# Side-chain replacements in a minibinder against endoribonuclease YbeY

The target is endoribonuclease YbeY from Bacillota.

Target sequence: MNKFYLDTDALEEAEKERLEGALEGAAAGDCDFVLELVLVDEEEIRRLNREVRGIDRVTDVLSFPSLDGIKGERLIADDHADELDEEDRLFLGSIAICEARAREQAEEYGHSYARELNYLTVHGVLHCLGYDHETEEEKREMREEEEKIMARMGLTR

Starting binder sequence: RSVRYDYRRARILVLIHRQRYKAQGIDLRLKRLDNNPDLGADVVHPYRLRVRSADGREARATLPATPRELLAAIAEYVAAFRQ

Co-folded model of the target and the binder:
Amino acid sequence: MNKFYLDTDALEEAEKERLEGALEGAAAGDCDFVLELVLVDEEEIRRLNREVRGIDRVTDVLSFPSLDGIKGERLIADDHADELDEEDRLFLGSIAICEARAREQAEEYGHSYARELNYLTVHGVLHCLGYDHETEEEKREMREEEEKIMARMGLTR
Amino acid sequence: RSVRYDYRRARILVLIHRQRYKAQGIDLRLKRLDNNPDLGADVVHPYRLRVRSADGREARATLPATPRELLAAIAEYVAAFRQ
């Protein structure tokens, strides 16, 4: 069983550990995995969105994968030596979440900010694992995986 | 703060621009330079930008103080490889 580690100041330790546990099994390999998570304001996420997507607009989450084409593949550390951290964990990418948008969406959906933050993090992690939602089949597959992980935490969106 | 240039934000910028330069045969990475036991409370920024061309040439640069300076440093180092 491969462990996920979230390198972040955005989550309380207990929340981080619960989310890390729920992510277990979302990818397989001979190493553990690490992702970075940051909270940003509306101005910063708008700038990042323009830089990465060419869209000068606030959004709720952006993902920045370190690896390409890895969905469904067994991840071997030696194939990705340049992405290993000092503890030989494989860096999968970074996730930026707009705090203000997450709070607004939590109110809209009728649940806590913590639940919304967990959902957006899971969404970002799956993007870094190569999931996408360009086609209807991709949307369904990604949604199913998101719901599976969220259910392990006792949360649904 | 001694690590005010948040390495996570620097990594994001490197990841964004790495895709742009990858098509040009340039590999950008943010590398932790050491598991050096000399790293303490007054640690100089432990990460550096690594620029590597397809032919194996490599340069390493200290992370600048701002995102704007980081983007300029990337462009400067890439230009040096193309000479």

All structures and binding effects described here are computed predictions, and none has been measured.

## 1. I16L and H17I

For I16L with H17I, the predicted call is no real difference. In the binder's first helix, leucine at position 16 rests against the target's E51, V52 and F64 just as isoleucine does, suggesting that either isomer suits this partly nonpolar patch. I17 cannot make the hydrogen bond that H17 offers the target's E51, so that bond appears dispensable. The starting design remains the parent, the best so far and the basis for the next design.

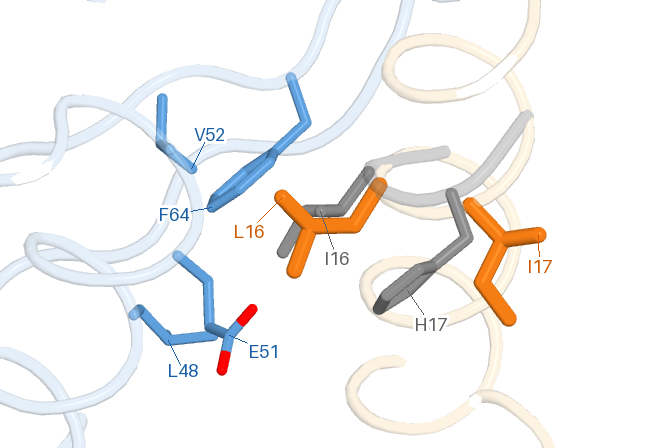
I16L and H17I beside the target's E51, V52 and F64, with old side chains in gray, new ones in orange and target residues in blue. In every panel, a dashed line is a polar contact in that particular model; the text counts only contacts that most of the models share.

## 2. R18Y, K22L and R32K

The likely effect of R18Y, K22L and R32K is that predicted binding gets much weaker. In the parent's first helix, R18 hydrogen-bonds to the backbone of the target's S66 and pairs with its E83, while K22 pairs with its D68. R32, on the first strand, lies against the target's E86. The variant cannot be placed reliably. Removing positive charge from this acidic surface is a plausible cause, though no single replacement can be blamed.

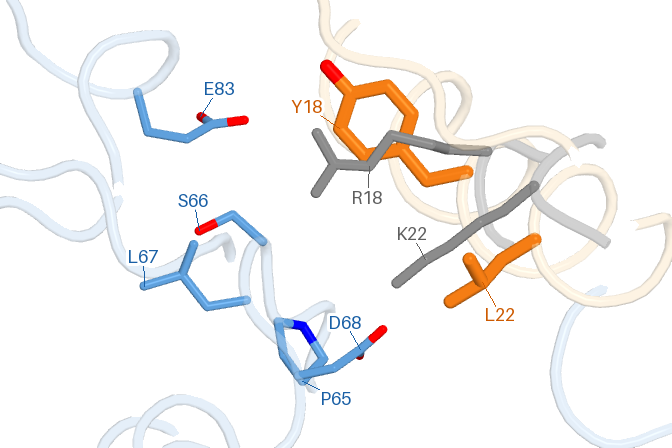
R18Y and K22L near the target's S66, D68 and E83.

## 3. I12T and R18Q

Here is what I12T and R18Q are predicted to do: they lower affinity sharply. The parent's I12, in the first helix, nestles against the target's F64 and S94. Threonine is smaller and more polar, and glutamine lacks the charge with which R18 engages the target's E83. Either loss could matter, but the model finds no trustworthy arrangement in which to examine them.

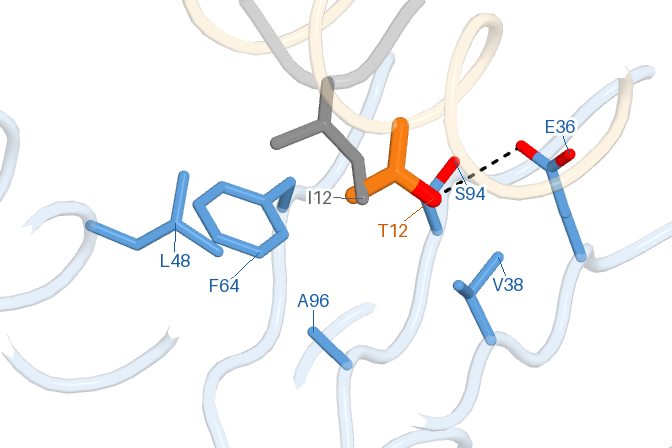
I12T among the target's V38, L48, F64 and S94.

## 4. I16H and R50Y

Once I16H and R50Y are introduced, the modelled interaction weakens greatly. H16 still meets the target's V52 but loses isoleucine's contacts with E51 and F64, perhaps because a flat, polar ring fits poorly here. On the binder's second strand, Y50 gives up the salt bridge from R50 to the target's D82. The binder's H17, R18 and K31 also lose hydrogen bonds, so the damage appears widespread.

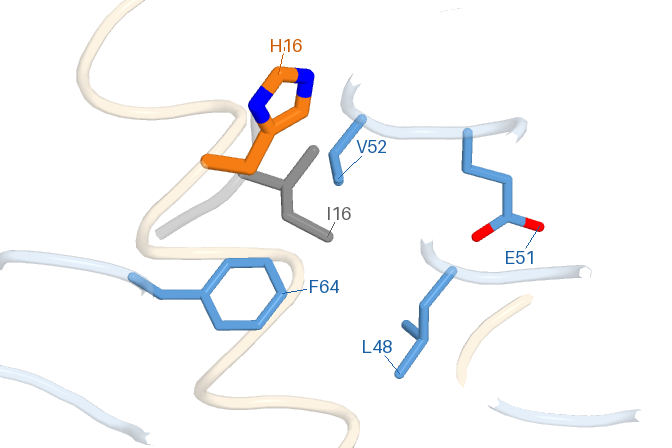
I16H beside the target's E51, V52 and F64.

## 5. A80R

For A80R, the computed call is essentially no change. Position 80 lies in the binder's second helix, and neither residue holds a contact with the target. The binder's R20 gains a salt bridge and a hydrogen bond to the target's E51, without evident benefit. Positive charge added away from the interface seems to offer little, and the parent is kept.

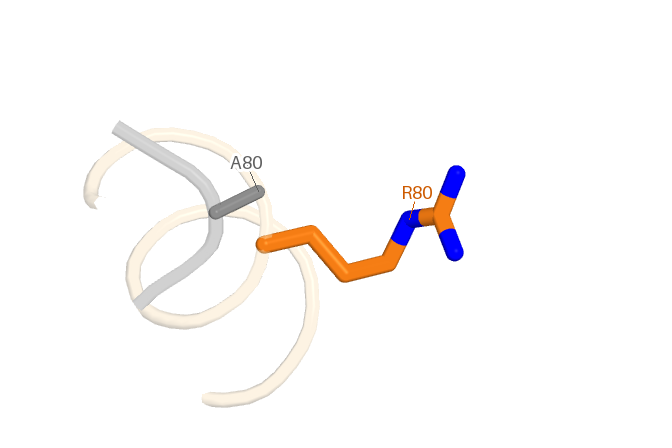
A80R, with no target residue near enough to be drawn.

## 6. L15W, R18I and R50F

The predicted effect of L15W, R18I and R50F is that binding gets weaker. The parent's L15, in the first helix, sits against the target's F64, S66 and F91. Tryptophan keeps F64 but otherwise turns to V52 and P65, hydrogen-bonding to the backbone of the latter. I18 and F50 make no lasting contacts, forfeiting the arginines' salt bridges to the target's E83 and D82. Those losses may outweigh whatever the larger ring contributes.

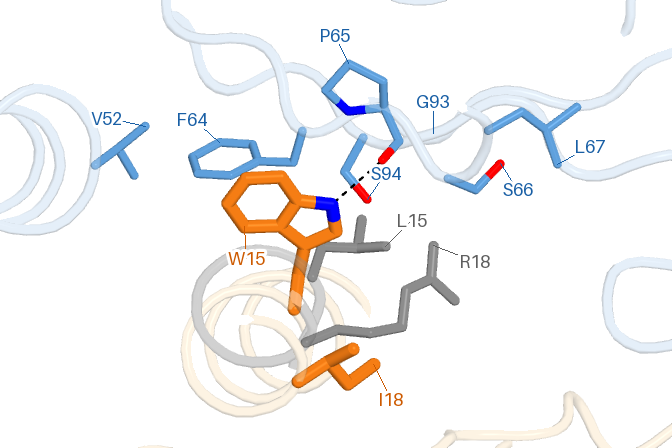
L15W and R18I near the target's V52, F64, P65 and S66.

## 7. I12R and N35V

Here is what I12R and N35V do in the prediction: they greatly reduce affinity, leaving no credible model of the complex. N35, in a binder loop, only grazes the target's E86, whereas I12 lies against its F64 and S94. Forcing a long, charged side chain into that largely nonpolar site is the likelier problem, although it is not tested alone.

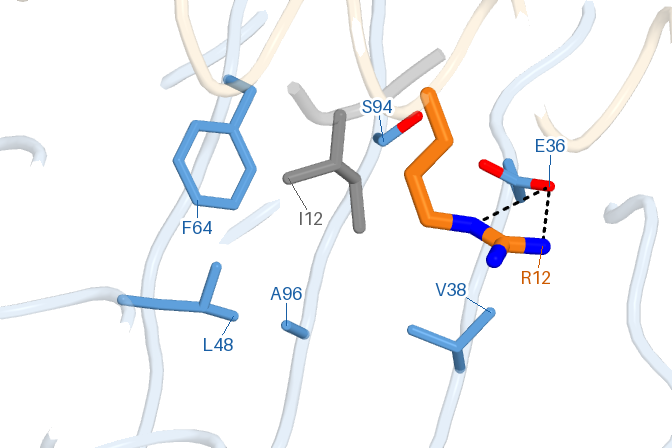
I12R among the target's V38, L48, F64 and S94.

## 8. R9I

Once R9I is introduced, the predicted interaction weakens drastically, and the binder's position becomes uncertain. From the first helix, R9 hydrogen-bonds to the backbone of the target's L39 and lies along its E44, forming a salt bridge. Isoleucine cannot make these polar contacts, and its short, branched side chain may be unable to reach anything that would compensate.

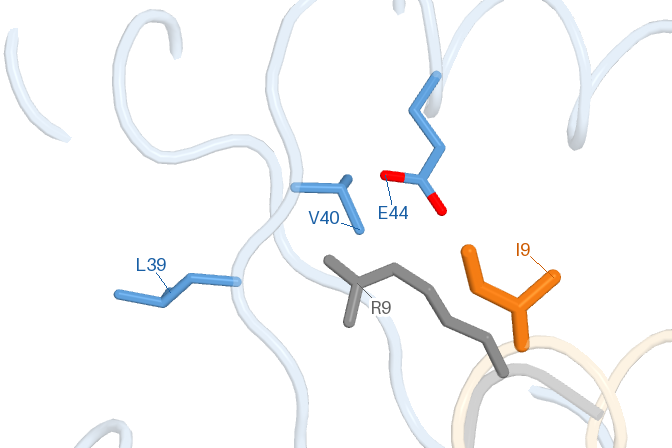
R9I near the target's L39, V40 and E44, with the variant laid onto the parent's pose.

## 9. R8L and L15R

For R8L with L15R, the predicted call is far worse. The parent's R8, in the first helix, forms salt bridges with the target's D7 and D9. L8 instead meets the target's V38, L48 and S94, while R15 keeps S66 but loses leucine's contacts with the aromatic F64 and F91. The binder shifts, and its R9 lets go of the target's L39 and E44. Exchanging charged and nonpolar positions probably puts the helix out of register with the surface.

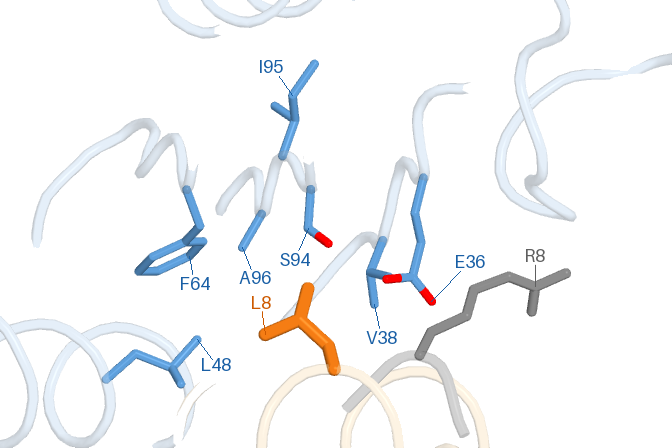
R8L near the target's V38, L48 and S94.

## 10. I16V

The likely effect of I16V is that modelled binding gets neither stronger nor weaker. Valine is one carbon smaller, yet it keeps the contacts with the target's E51, V52 and F64. Together with the leucine variant, this suggests that binder position 16 accepts aliphatic side chains of somewhat different shapes. The parent retains isoleucine.

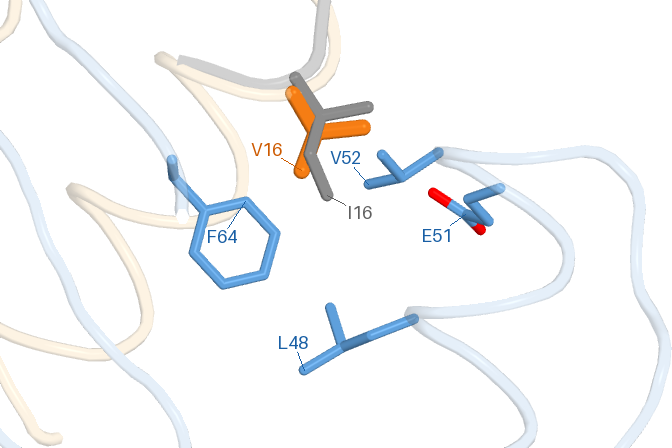
I16V beside the target's E51, V52 and F64.

## 11. L13H and Q19N

Here is what L13H and Q19N are expected to do: they leave affinity about the same. Both positions lie in the first helix, at the fringe of the interface. L13 only brushes the target's L48, and H13 brushes L48 and E51. N19 loses glutamine's faint contact with the target's D68. The salt bridge from the binder's K22 to D68 also disappears, apparently at little cost. Neither replacement is retained.

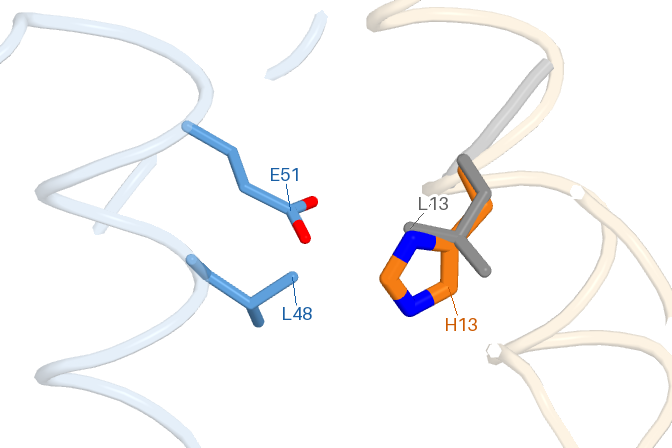
L13H near the target's L48 and E51.

## 12. R18K and K31N

Once R18K and K31N are introduced, the computed interaction weakens. K18 preserves the hydrogen bond to the target's S66 and the salt bridge to its E83, but no longer lies closely against S66. On the first strand, N31 loses lysine's hydrogen bond to the backbone of the target's D82, and the binder's R52 loses its salt bridge there. The K31 bond also vanishes harmlessly in designs 1 and 11, so reduced charge or lysine's poorer fit at position 18 may matter more.

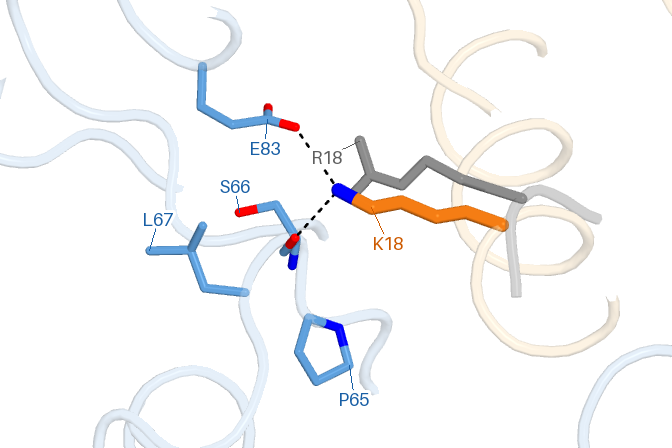
R18K near the target's S66 and E83.

## 13. A59G

For A59G, the predicted call is better. Position 59, on the binder's third strand, has no sustained contact with the target as either residue. Elsewhere, the binder's R20 takes over from H17 in hydrogen-bonding to the target's E51, now through its backbone, and the binder's D27 no longer sits close to the like-charged D82 of the target. Similar shifts occur in designs that do not improve, so the contacts leave the gain unexplained. This design becomes the parent.

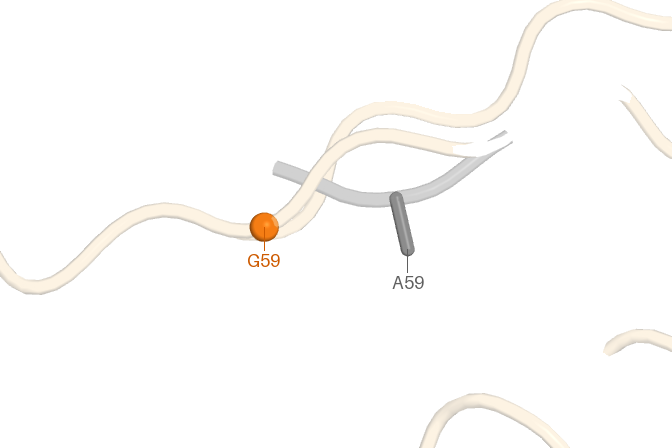
A59G, with the old binder laid onto the new pose and no target residue near enough to be drawn.

## 14. R29Y

The expected effect of R29Y is that binding weakens. The parent's R29, on the first strand, leans against the target's D82. Tyrosine keeps that contact and even adds a hydrogen bond, while the binder's N35 loses touch with the target's E86. Beside the target's acidic D82 and E83, a positive charge is probably worth more than a neutral hydrogen bond. R29 stays.

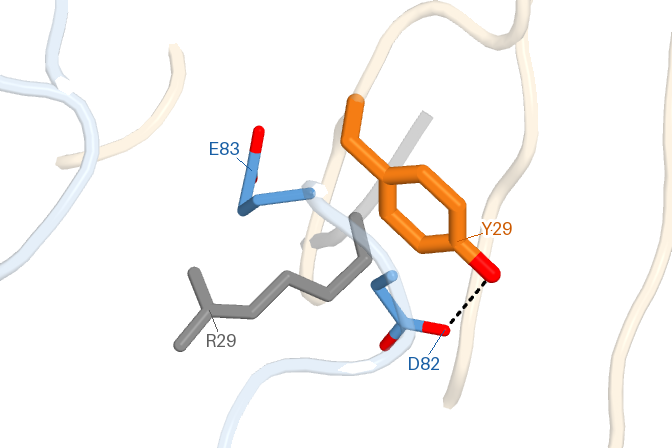
R29Y beside the target's D82 and E83.

## 15. I12F, L13F and K31H

Here is what I12F, L13F and K31H do to predicted affinity: they lower it severely, and no dependable pose emerges. In the parent, I12 fits against the target's F64 and S94, L13 skims its L48, and K31 hydrogen-bonds to the backbone of its L84. Phenylalanine may be too bulky for position 12. That would fit a narrow tolerance there, though every replacement of I12 comes with other changes.

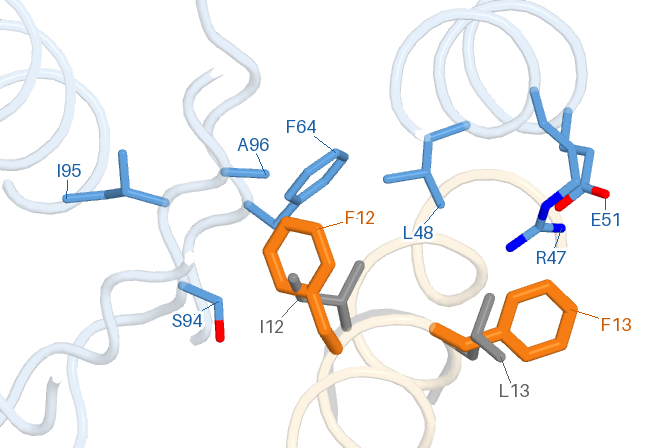
I12F and L13F near the target's L48, F64 and S94.

## 16. A10F, L13E and G40A

Once A10F, L13E and G40A are introduced, the modelled interaction strengthens. Position 10 in the first helix and position 40 in a loop stay clear of the target before and after. E13 trades leucine's marginal contact with the target's L48 for a salt bridge with its R47, although it also approaches the like-charged E51. The new ion pair is the most visible explanation, but the other replacements could help by stabilizing the binder's shape. All three pass into the new parent.

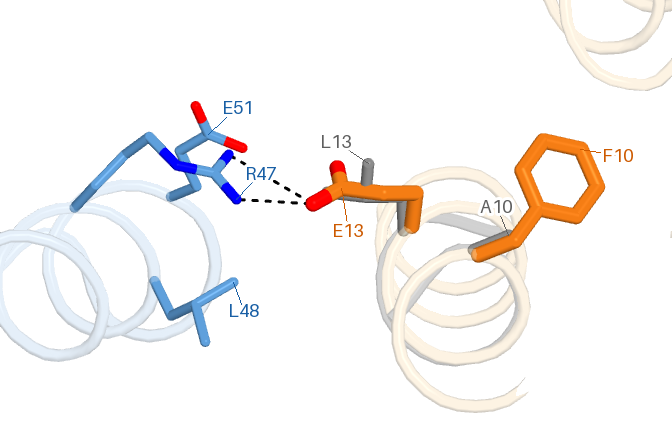
L13E and A10F near the target's R47, L48 and E51.

## 17. R9M and T62I

For R9M with T62I, the predicted call is better. M9 gives up arginine's hydrogen bond to the target's L39 and salt bridge to its E44, and instead lies across its V38, E44 and L48. The binder's Y5 also settles against the target's V38 and V40. Position 62, on the third strand, remains out of contact. Long, flexible methionine may reach nonpolar surface that isoleucine cannot, although the parent differs from that of design 8 and T62I may contribute. Both replacements are kept.

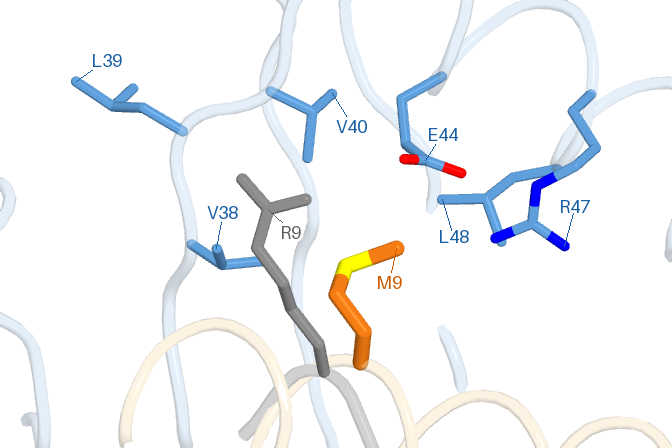
R9M beside the target's V38, E44 and L48.

## What the target asks of a binder

Design 17 is the best overall, carrying R9M, A10F, L13E, G40A, A59G and T62I. Its interface is modelled with confidence, and it is predicted to bind far better than the starting design.

Final binder sequence: RSVRYDYRMFRIEVLIHRQRYKAQGIDLRLKRLDNNPDLAADVVHPYRLRVRSADGREGRAILPATPRELLAAIAEYVAAFRQ

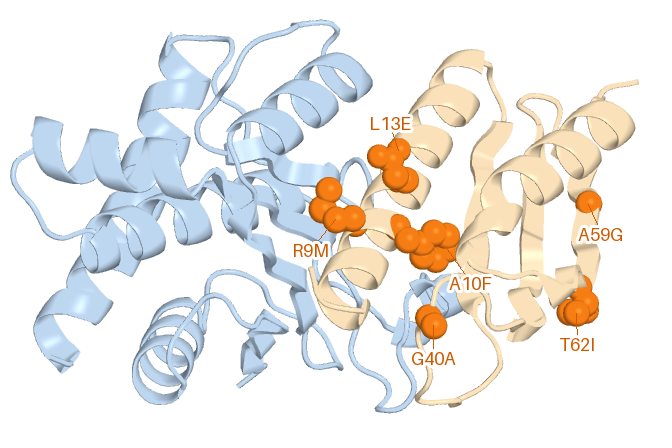
The final complex, with the target in pale blue, the binder in pale orange and side chains that differ from the start as orange spheres.

The predictions favor a helix with a nonpolar face, centered on the binder's I12, L15 and I16 around the target's F64. Isoleucine is the safest choice at 12 and leucine at 15, while 16 accepts isoleucine, leucine or valine. Position 9 appears to need a long side chain, with methionine extending the nonpolar contact to the target's V38 and L48 alongside the binder's Y5.

Around this core, the predictions favor matched charges. The binder's R4 and R8 meet the target's D7 and D9, R11 meets its E36, and R18, R29, R48 and R50 gather around its D82 and E83. Binder position 13 can be acidic, pairing with the target's R47.

The models argue against polar, charged or aromatic replacements at binder position 12, histidine at 16, isoleucine at 9, and removing the arginines at 8, 18, 29 and 50. Only R9I and R29Y among these are tested alone, so the other cautions are inferred from combined changes.